# Side-chain substitutions in a minibinder against a cohesin domain-containing protein

The target is a cohesin domain-containing protein from a marine sediment metagenome.

Target sequence: MPGFEPQTDIGIVVVPLDAALETTPTVVEVALLGCPVGANMQIELLSVGFRTNTLPVDSAGTGTILVDIEFIDSSGSPDVSNLLANYDVEAATVLIYNSVWRGSQIMEAGDVINAEVASDGTHNTASEGAALIVEYRVLRHS

Starting minibinder: SDYDEFKKYFSEEELEEIKDQVKDIFEEAGFNVKDIELDLEAFERYLALVFYLVSEDGREAELDIMFDKNGRPLFILIVVDGKLYQIYIKQNQ

All structures and binding outcomes here are computed predictions, not measurements.

Trial 1. Under R45→G + D64→N + L77→T, the interface is predicted to become much weaker than in the starting design. The binder's loop residue R45 forms a salt bridge with target D79 and lies against target I72 and V80; glycine gives all of this up. On the binder's strands, N64 keeps the hydrogen bond to the target's V37 backbone, but T77 only grazes the target's G34–P36 stretch, which leucine covers. Either loss could be responsible.

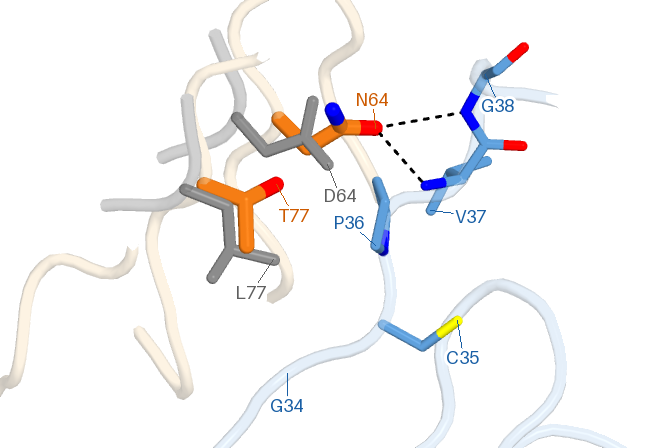
D64→N and L77→T beside target G34–G38, with old side chains gray, new ones orange and target residues blue. Each close-up shows one of several predicted models, with close polar atoms joined by dashes; the text counts only contacts that most of the models share.

Trial 2. When introduced into the binder, E41→V + E44→K improves predicted binding. On the first strand, valine touches target V37 as glutamate does, but is a better match for its nonpolar surface. In the loop, K44 stays against target D79 and adds a hydrogen bond to the target's G76 backbone. Replacing an acid beside an aspartate plausibly relieves repulsion, though neither substitution is tested alone. This design becomes the running best.

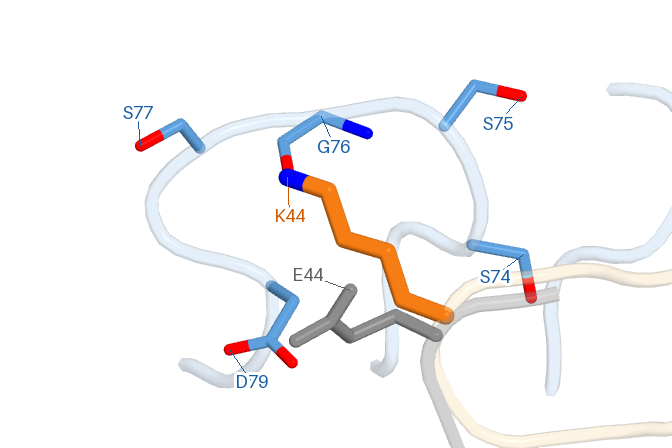
E44→K beside target S74–S77 and D79.

Trial 3. From what the model says, R45→P + M66→I + Q93→A likely diminishes binding sharply. Proline still touches target I72 but loses target V80 and the salt bridge to D79. The binder's M66 and terminal Q93 have only glancing contacts to lose, so the missing arginine is the likeliest cause.

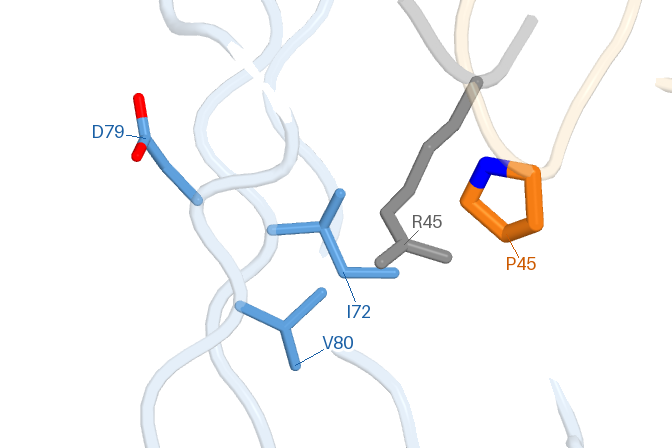
R45→P with target I72, D79 and V80.

Trial 4. Under F43→V + F75→Y + L84→M, the modelled interface becomes weaker. The binder's loop residue F43 spans target V37, S74 and G110, whereas the shorter valine reaches only S74. On the strands, Y75 loses target V112, while M84 keeps leucine's partners. The binder's R45 also loses its salt bridge, a reminder that substitutions can disturb unchanged residues.

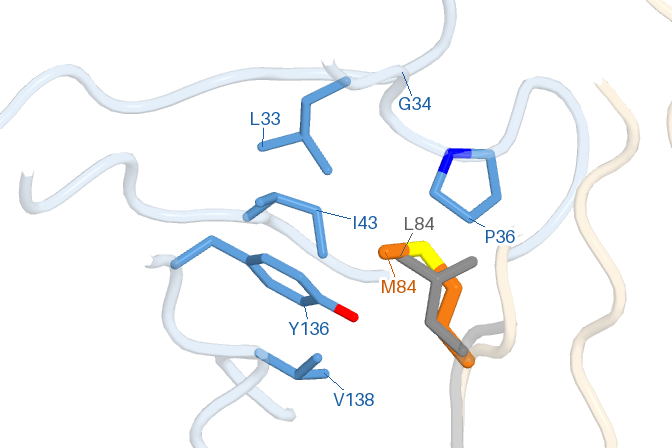
L84→M among target residues including P36, I43 and Y136.

Trial 5. Introducing K44→D + Q86→G impairs predicted binding. Aspartate loses the hydrogen bond to target G76 and returns a negative charge to the loop near target D79. On the binder's fifth strand, Q86 hydrogen-bonds to the target backbone at L32 and G34, and glycine has no side chain to do so. Binder Y88 trades its bond to target L32 for one to G34, apparently without making up the difference.

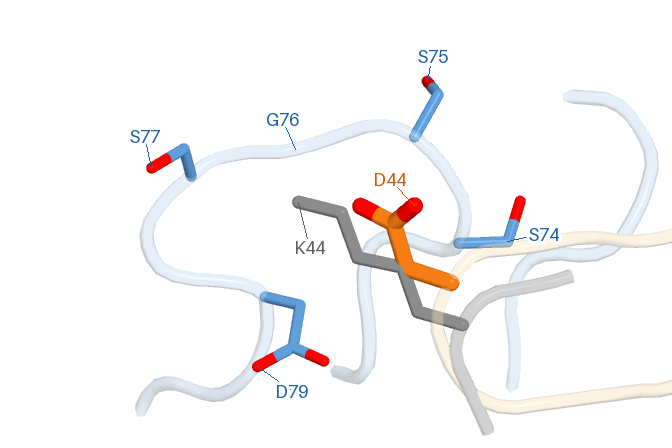
K44→D beside target S74–S77 and D79.

Trial 6. According to the model, V50→I + K83→Y + Q86→N likely diminishes binding. I50 still meets target V37, and position 83 remains at the fringe of target R140. Asparagine, one carbon shorter than glutamine, keeps the backbone bond to target L32 but not to G34, and binder Y88 loses its own bond to L32. Reach seems to matter along this target strand.

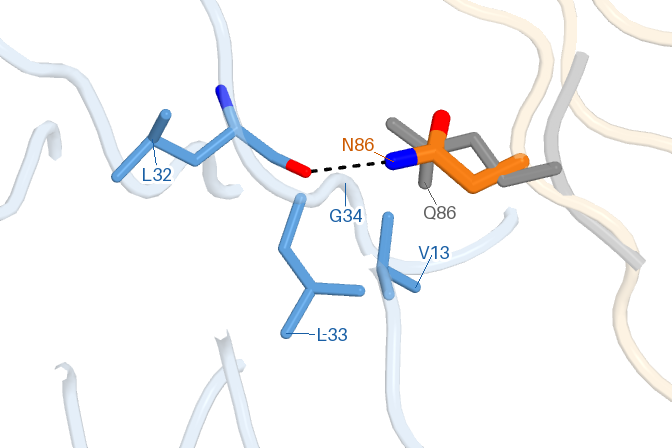
Q86→N with target V13 and L32–G34.

Trial 7. Under E62→L + V79→L + Q93→R, the interface is expected to become weaker. E62, on the binder's third strand, hydrogen-bonds to the target backbone at V37, G38 and A39; leucine stays close but cannot make those bonds. On the fourth strand, L79 keeps target M41 while losing P36 and A39, so a larger side chain here touches less. R93 finds no lasting partner.

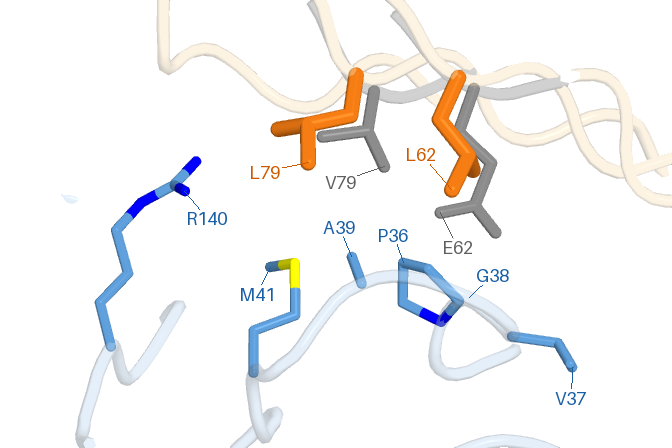
E62→L and V79→L near target P36–A39 and M41.

Trial 8. In this binder, K44→Y + V50→E + L77→F greatly impairs predicted binding. Tyrosine trades the bond to target G76 for contact with target S74 and P78, and the binder's R45 salt bridge disappears. E50 places a charge against the target's nonpolar V37, probably at a cost in shed water. F77 keeps all of leucine's partners, so the contacts reveal no clear fault there.

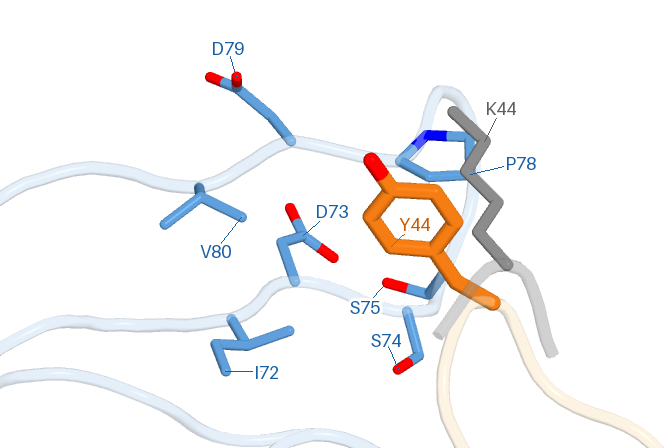
K44→Y with target I72–S75 and P78–V80.

Trial 9. The model suggests that D64→R + L77→R + L84→A likely diminishes binding severely. The variant cannot be placed reliably on the target, so its contacts are unknown. In the running best, all three positions face the target's G34–V37 stretch. Two long, charged side chains could crowd that surface, while alanine would leave a gap against target P36, I43 and Y136.

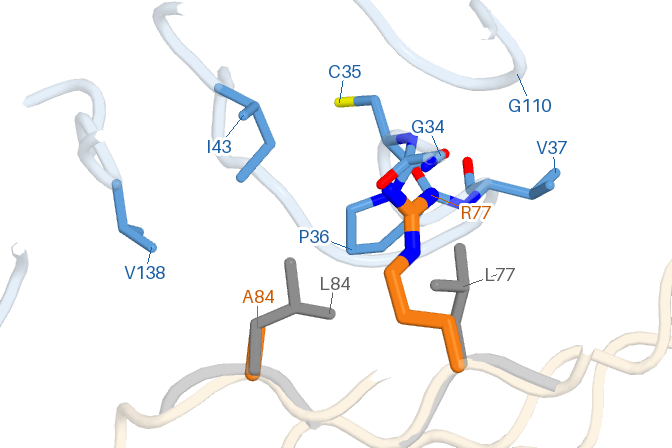
L77→R and L84→A, laid onto the earlier design's pose, near target G34–V37 and I43.

Trial 10. Under D64→A + L77→T + Q86→W, the computed interface becomes weaker. Alanine loses the hydrogen bond to target V37, and threonine retains only target P36. Tryptophan spreads over target V13 and L32–G34 without glutamine's backbone bonds, and binder Y88 loses its contacts with target V13 and L32. The added bulk does not appear to offset these losses.

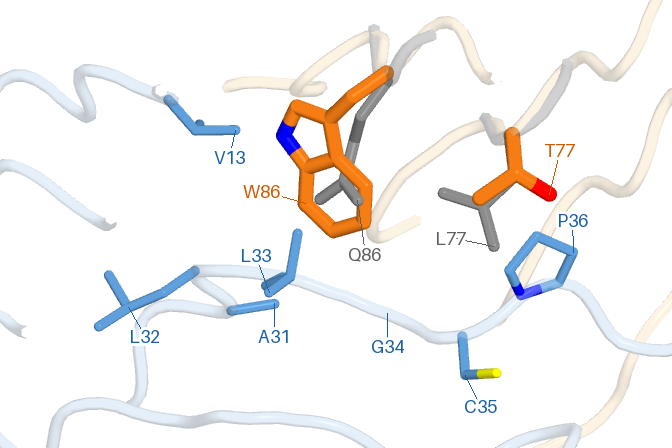
Q86→W and L77→T along target V13 and A31–P36.

Trial 11. When introduced together, F43→S + Y46→D + L77→N impairs predicted binding heavily. Serine keeps only target S74, and aspartate hardly reaches target I72 and V112, against which tyrosine rests. The binder's R45 salt bridge goes too. N77 gains a hydrogen bond to the target's G34 backbone, but these largely nonpolar patches are probably poorly served by small polar side chains.

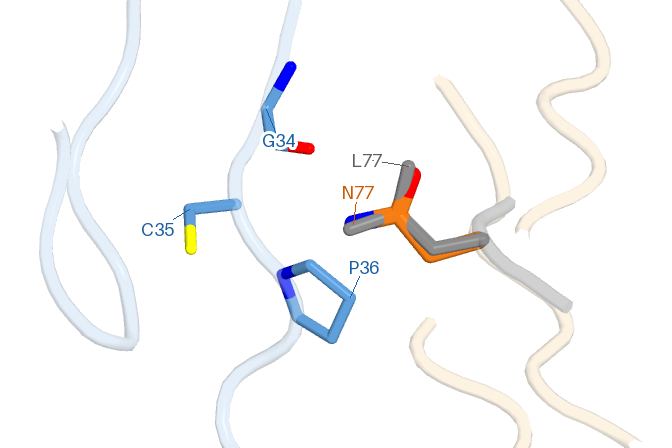
L77→N beside target G34, C35 and P36.

Trial 12. From the model's estimate, G82→L + Q91→F likely diminishes binding. Both positions lie in binder loops. L82 keeps the backbone hydrogen bond to target R140 and also leans against that residue, while F91 just brushes target E29. The contacts do not explain the decline; the loop may need a backbone shape that glycine adopts more easily.

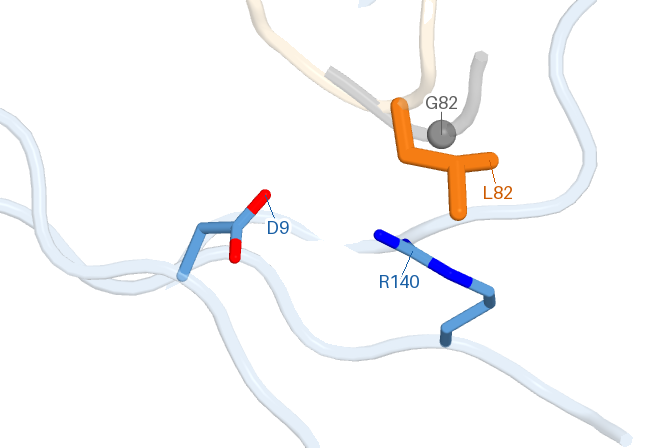
G82→L with target D9 and R140.

Trial 13. Under I25→A + K44→P + Q86→N, the interface is predicted to weaken. Position 25 sits in a binder helix and has no steady contact with the target either way. Proline touches target S74 but loses G76 and D79. As in trial 6, N86 bonds to target L32 without G34, and binder Y88 loses its bond to L32, which strengthens the case for glutamine.

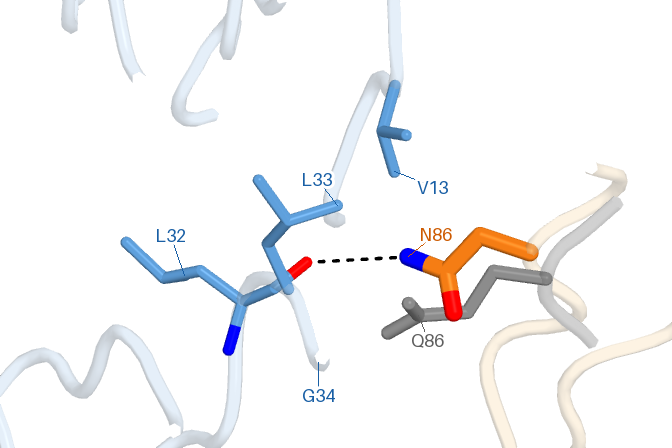
Q86→N beside target V13, L32, L33 and G34.

Trial 14. Introducing R45→K + D64→H + L84→S strongly impairs predicted binding. No dependable complex emerges, so any explanation rests on the running best's structure. Lysine keeps the charge that faces target D79 but lacks arginine's broad, flat tip. Histidine adds bulk beside target V37, and serine puts a small polar group into the hydrophobic site at target P36, I43 and Y136.

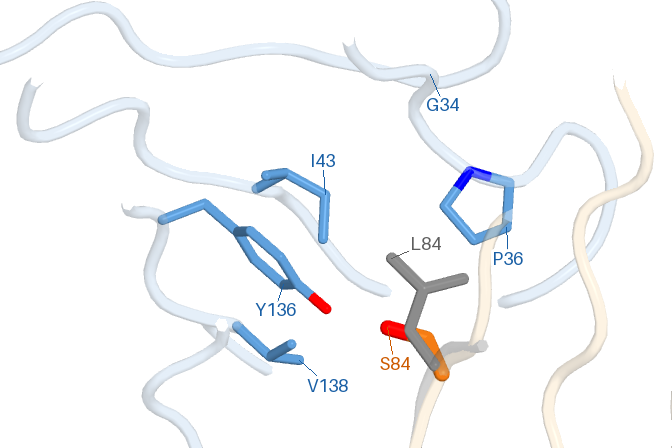
L84→S, laid onto the earlier design's pose, near target P36, I43 and Y136.

Trial 15. From what the model says, F43→L + K44→L likely has little effect on binding. L43 loses target V37 but keeps S74 and G110, more than valine or serine manages. L44 stays against target D79, and its backbone hydrogen-bonds to that of target S74. A positive charge at position 44 therefore seems dispensable. The running best is unchanged.

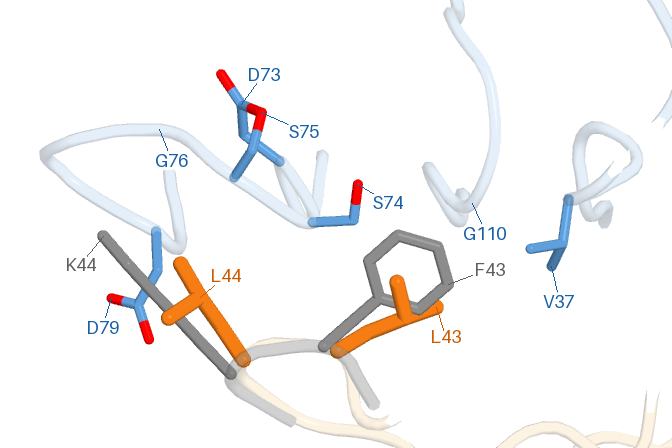
F43→L and K44→L with target V37, D73–G76, D79 and G110.

Trial 16. Under E62→H + F75→L + K83→R, the modelled interface becomes stronger. Histidine rests on target G38 and A39 without glutamate's hydrogen bonds, while binder D64 gains a bond to the G38 backbone. L75 keeps only target A31, but binder M66 now meets target G110 and V112. R83 makes no steady contact, and binder L77 loses target C35 and P36. With such mixed changes, the contacts do not clearly explain the gain. They do suggest that the lost E62 bonds need not account for trial 7. This design becomes the running best.

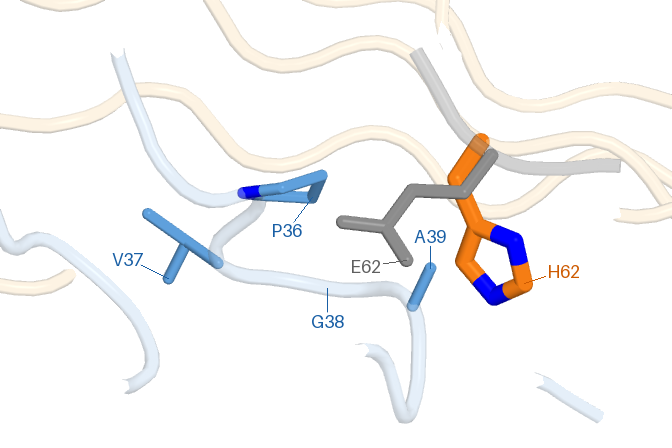
E62→H beside target P36–A39.

Trial 17. Added to this binder, F67→Y + L84→F + K90→H improves predicted binding. Positions 67 and 90 have no steady target contact before or after. On the fifth strand, F84 keeps target P36, I43 and Y136 and extends to L33, M41 and V138. Fuller occupation of this hydrophobic site is the likeliest explanation, although the substitution is not tested alone. All three carry forward into the running best.

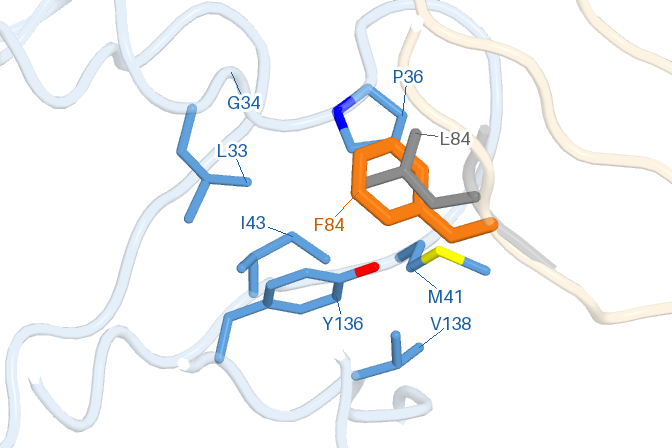
L84→F among target L33, P36, M41, I43, Y136 and V138.

Trial 18. By the model's account, K44→H + D64→Y likely diminishes binding substantially. The variant has no trustworthy placement on the target. In the running best, K44 bonds to the target's G76 backbone and D64 to that of V37 and G38. Arginine, histidine and tyrosine at position 64 all accompany this kind of failure, hinting at limited room there.

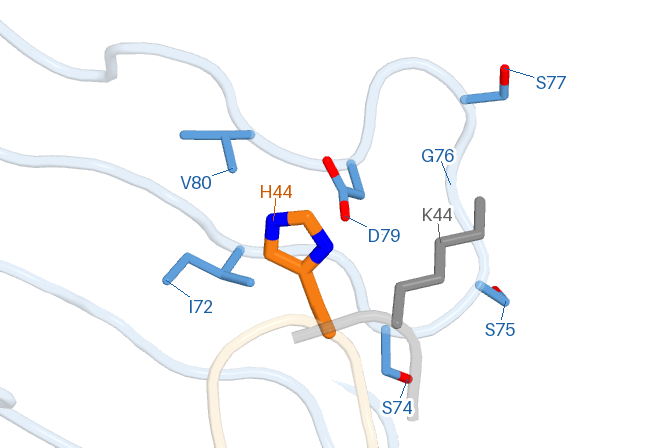
K44→H near target I72, S74–S77, D79 and V80.

Trial 19. Under A48→I + R83→D + Y88→V, the interface is predicted to become neither stronger nor weaker. On the second strand, I48 makes fuller contact with target V37 than alanine, while binder F43 loses that contact. V88 keeps target V15 but not V30, and position 83 stays peripheral despite its reversed charge. Gains and losses may cancel, and these substitutions are not kept.

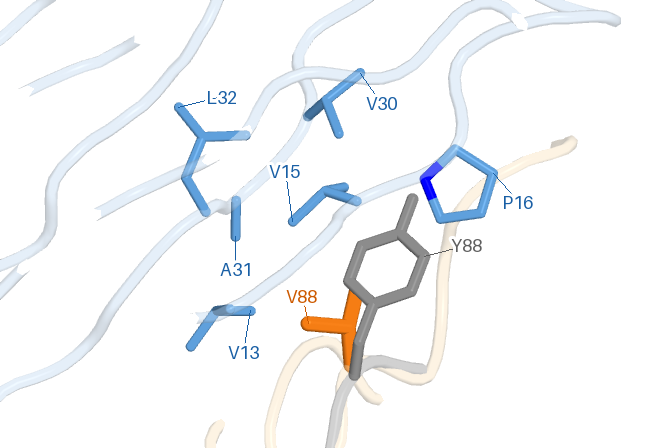
Y88→V with target V13, V15, P16 and V30–L32.

The best design overall comes from trial 17 and carries E41→V + E44→K + E62→H + F67→Y + F75→L + K83→R + L84→F + K90→H. It is predicted to bind far better than the starting design, with a confidently modelled interface.

Final minibinder: SDYDEFKKYFSEEELEEIKDQVKDIFEEAGFNVKDIELDLVAFKRYLALVFYLVSEDGREAHLDIMYDKNGRPLLILIVVDGRFYQIYIHQNQ

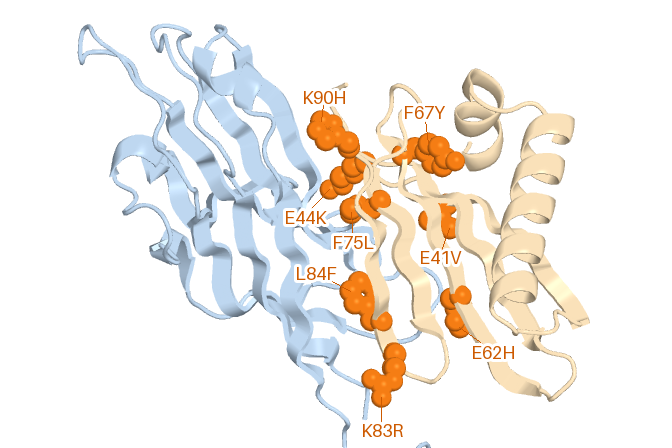
The final complex, with the target pale blue, the binder pale orange and side chains that differ from the start as orange spheres.

Because every trial combines substitutions, preferences at single positions remain inferences. The predictions favor a binder that covers the target's L32–A39 stretch with nonpolar side chains and bonds to its exposed backbone. On the binder, that means a large hydrophobic residue such as phenylalanine at 84, leucine at 77, and valine at 41, 50 and 79. The compact D64 and the longer Q86 supply hydrogen bonds to the target backbone, and histidine is accommodated at 62.

In the binder loop facing target I72–V80, the predictions favor R45 for its salt bridge to target D79, with sizeable hydrophobic or aromatic side chains at 43 and 46. Position 44 accepts lysine or leucine, and is best kept free of acids.

The predictions argue against bulky residues at binder position 64, small or polar ones at 43, 46, 77 and 84, a charge at 50, and replacing R45 or Q86. Glycine is the safer choice at 82.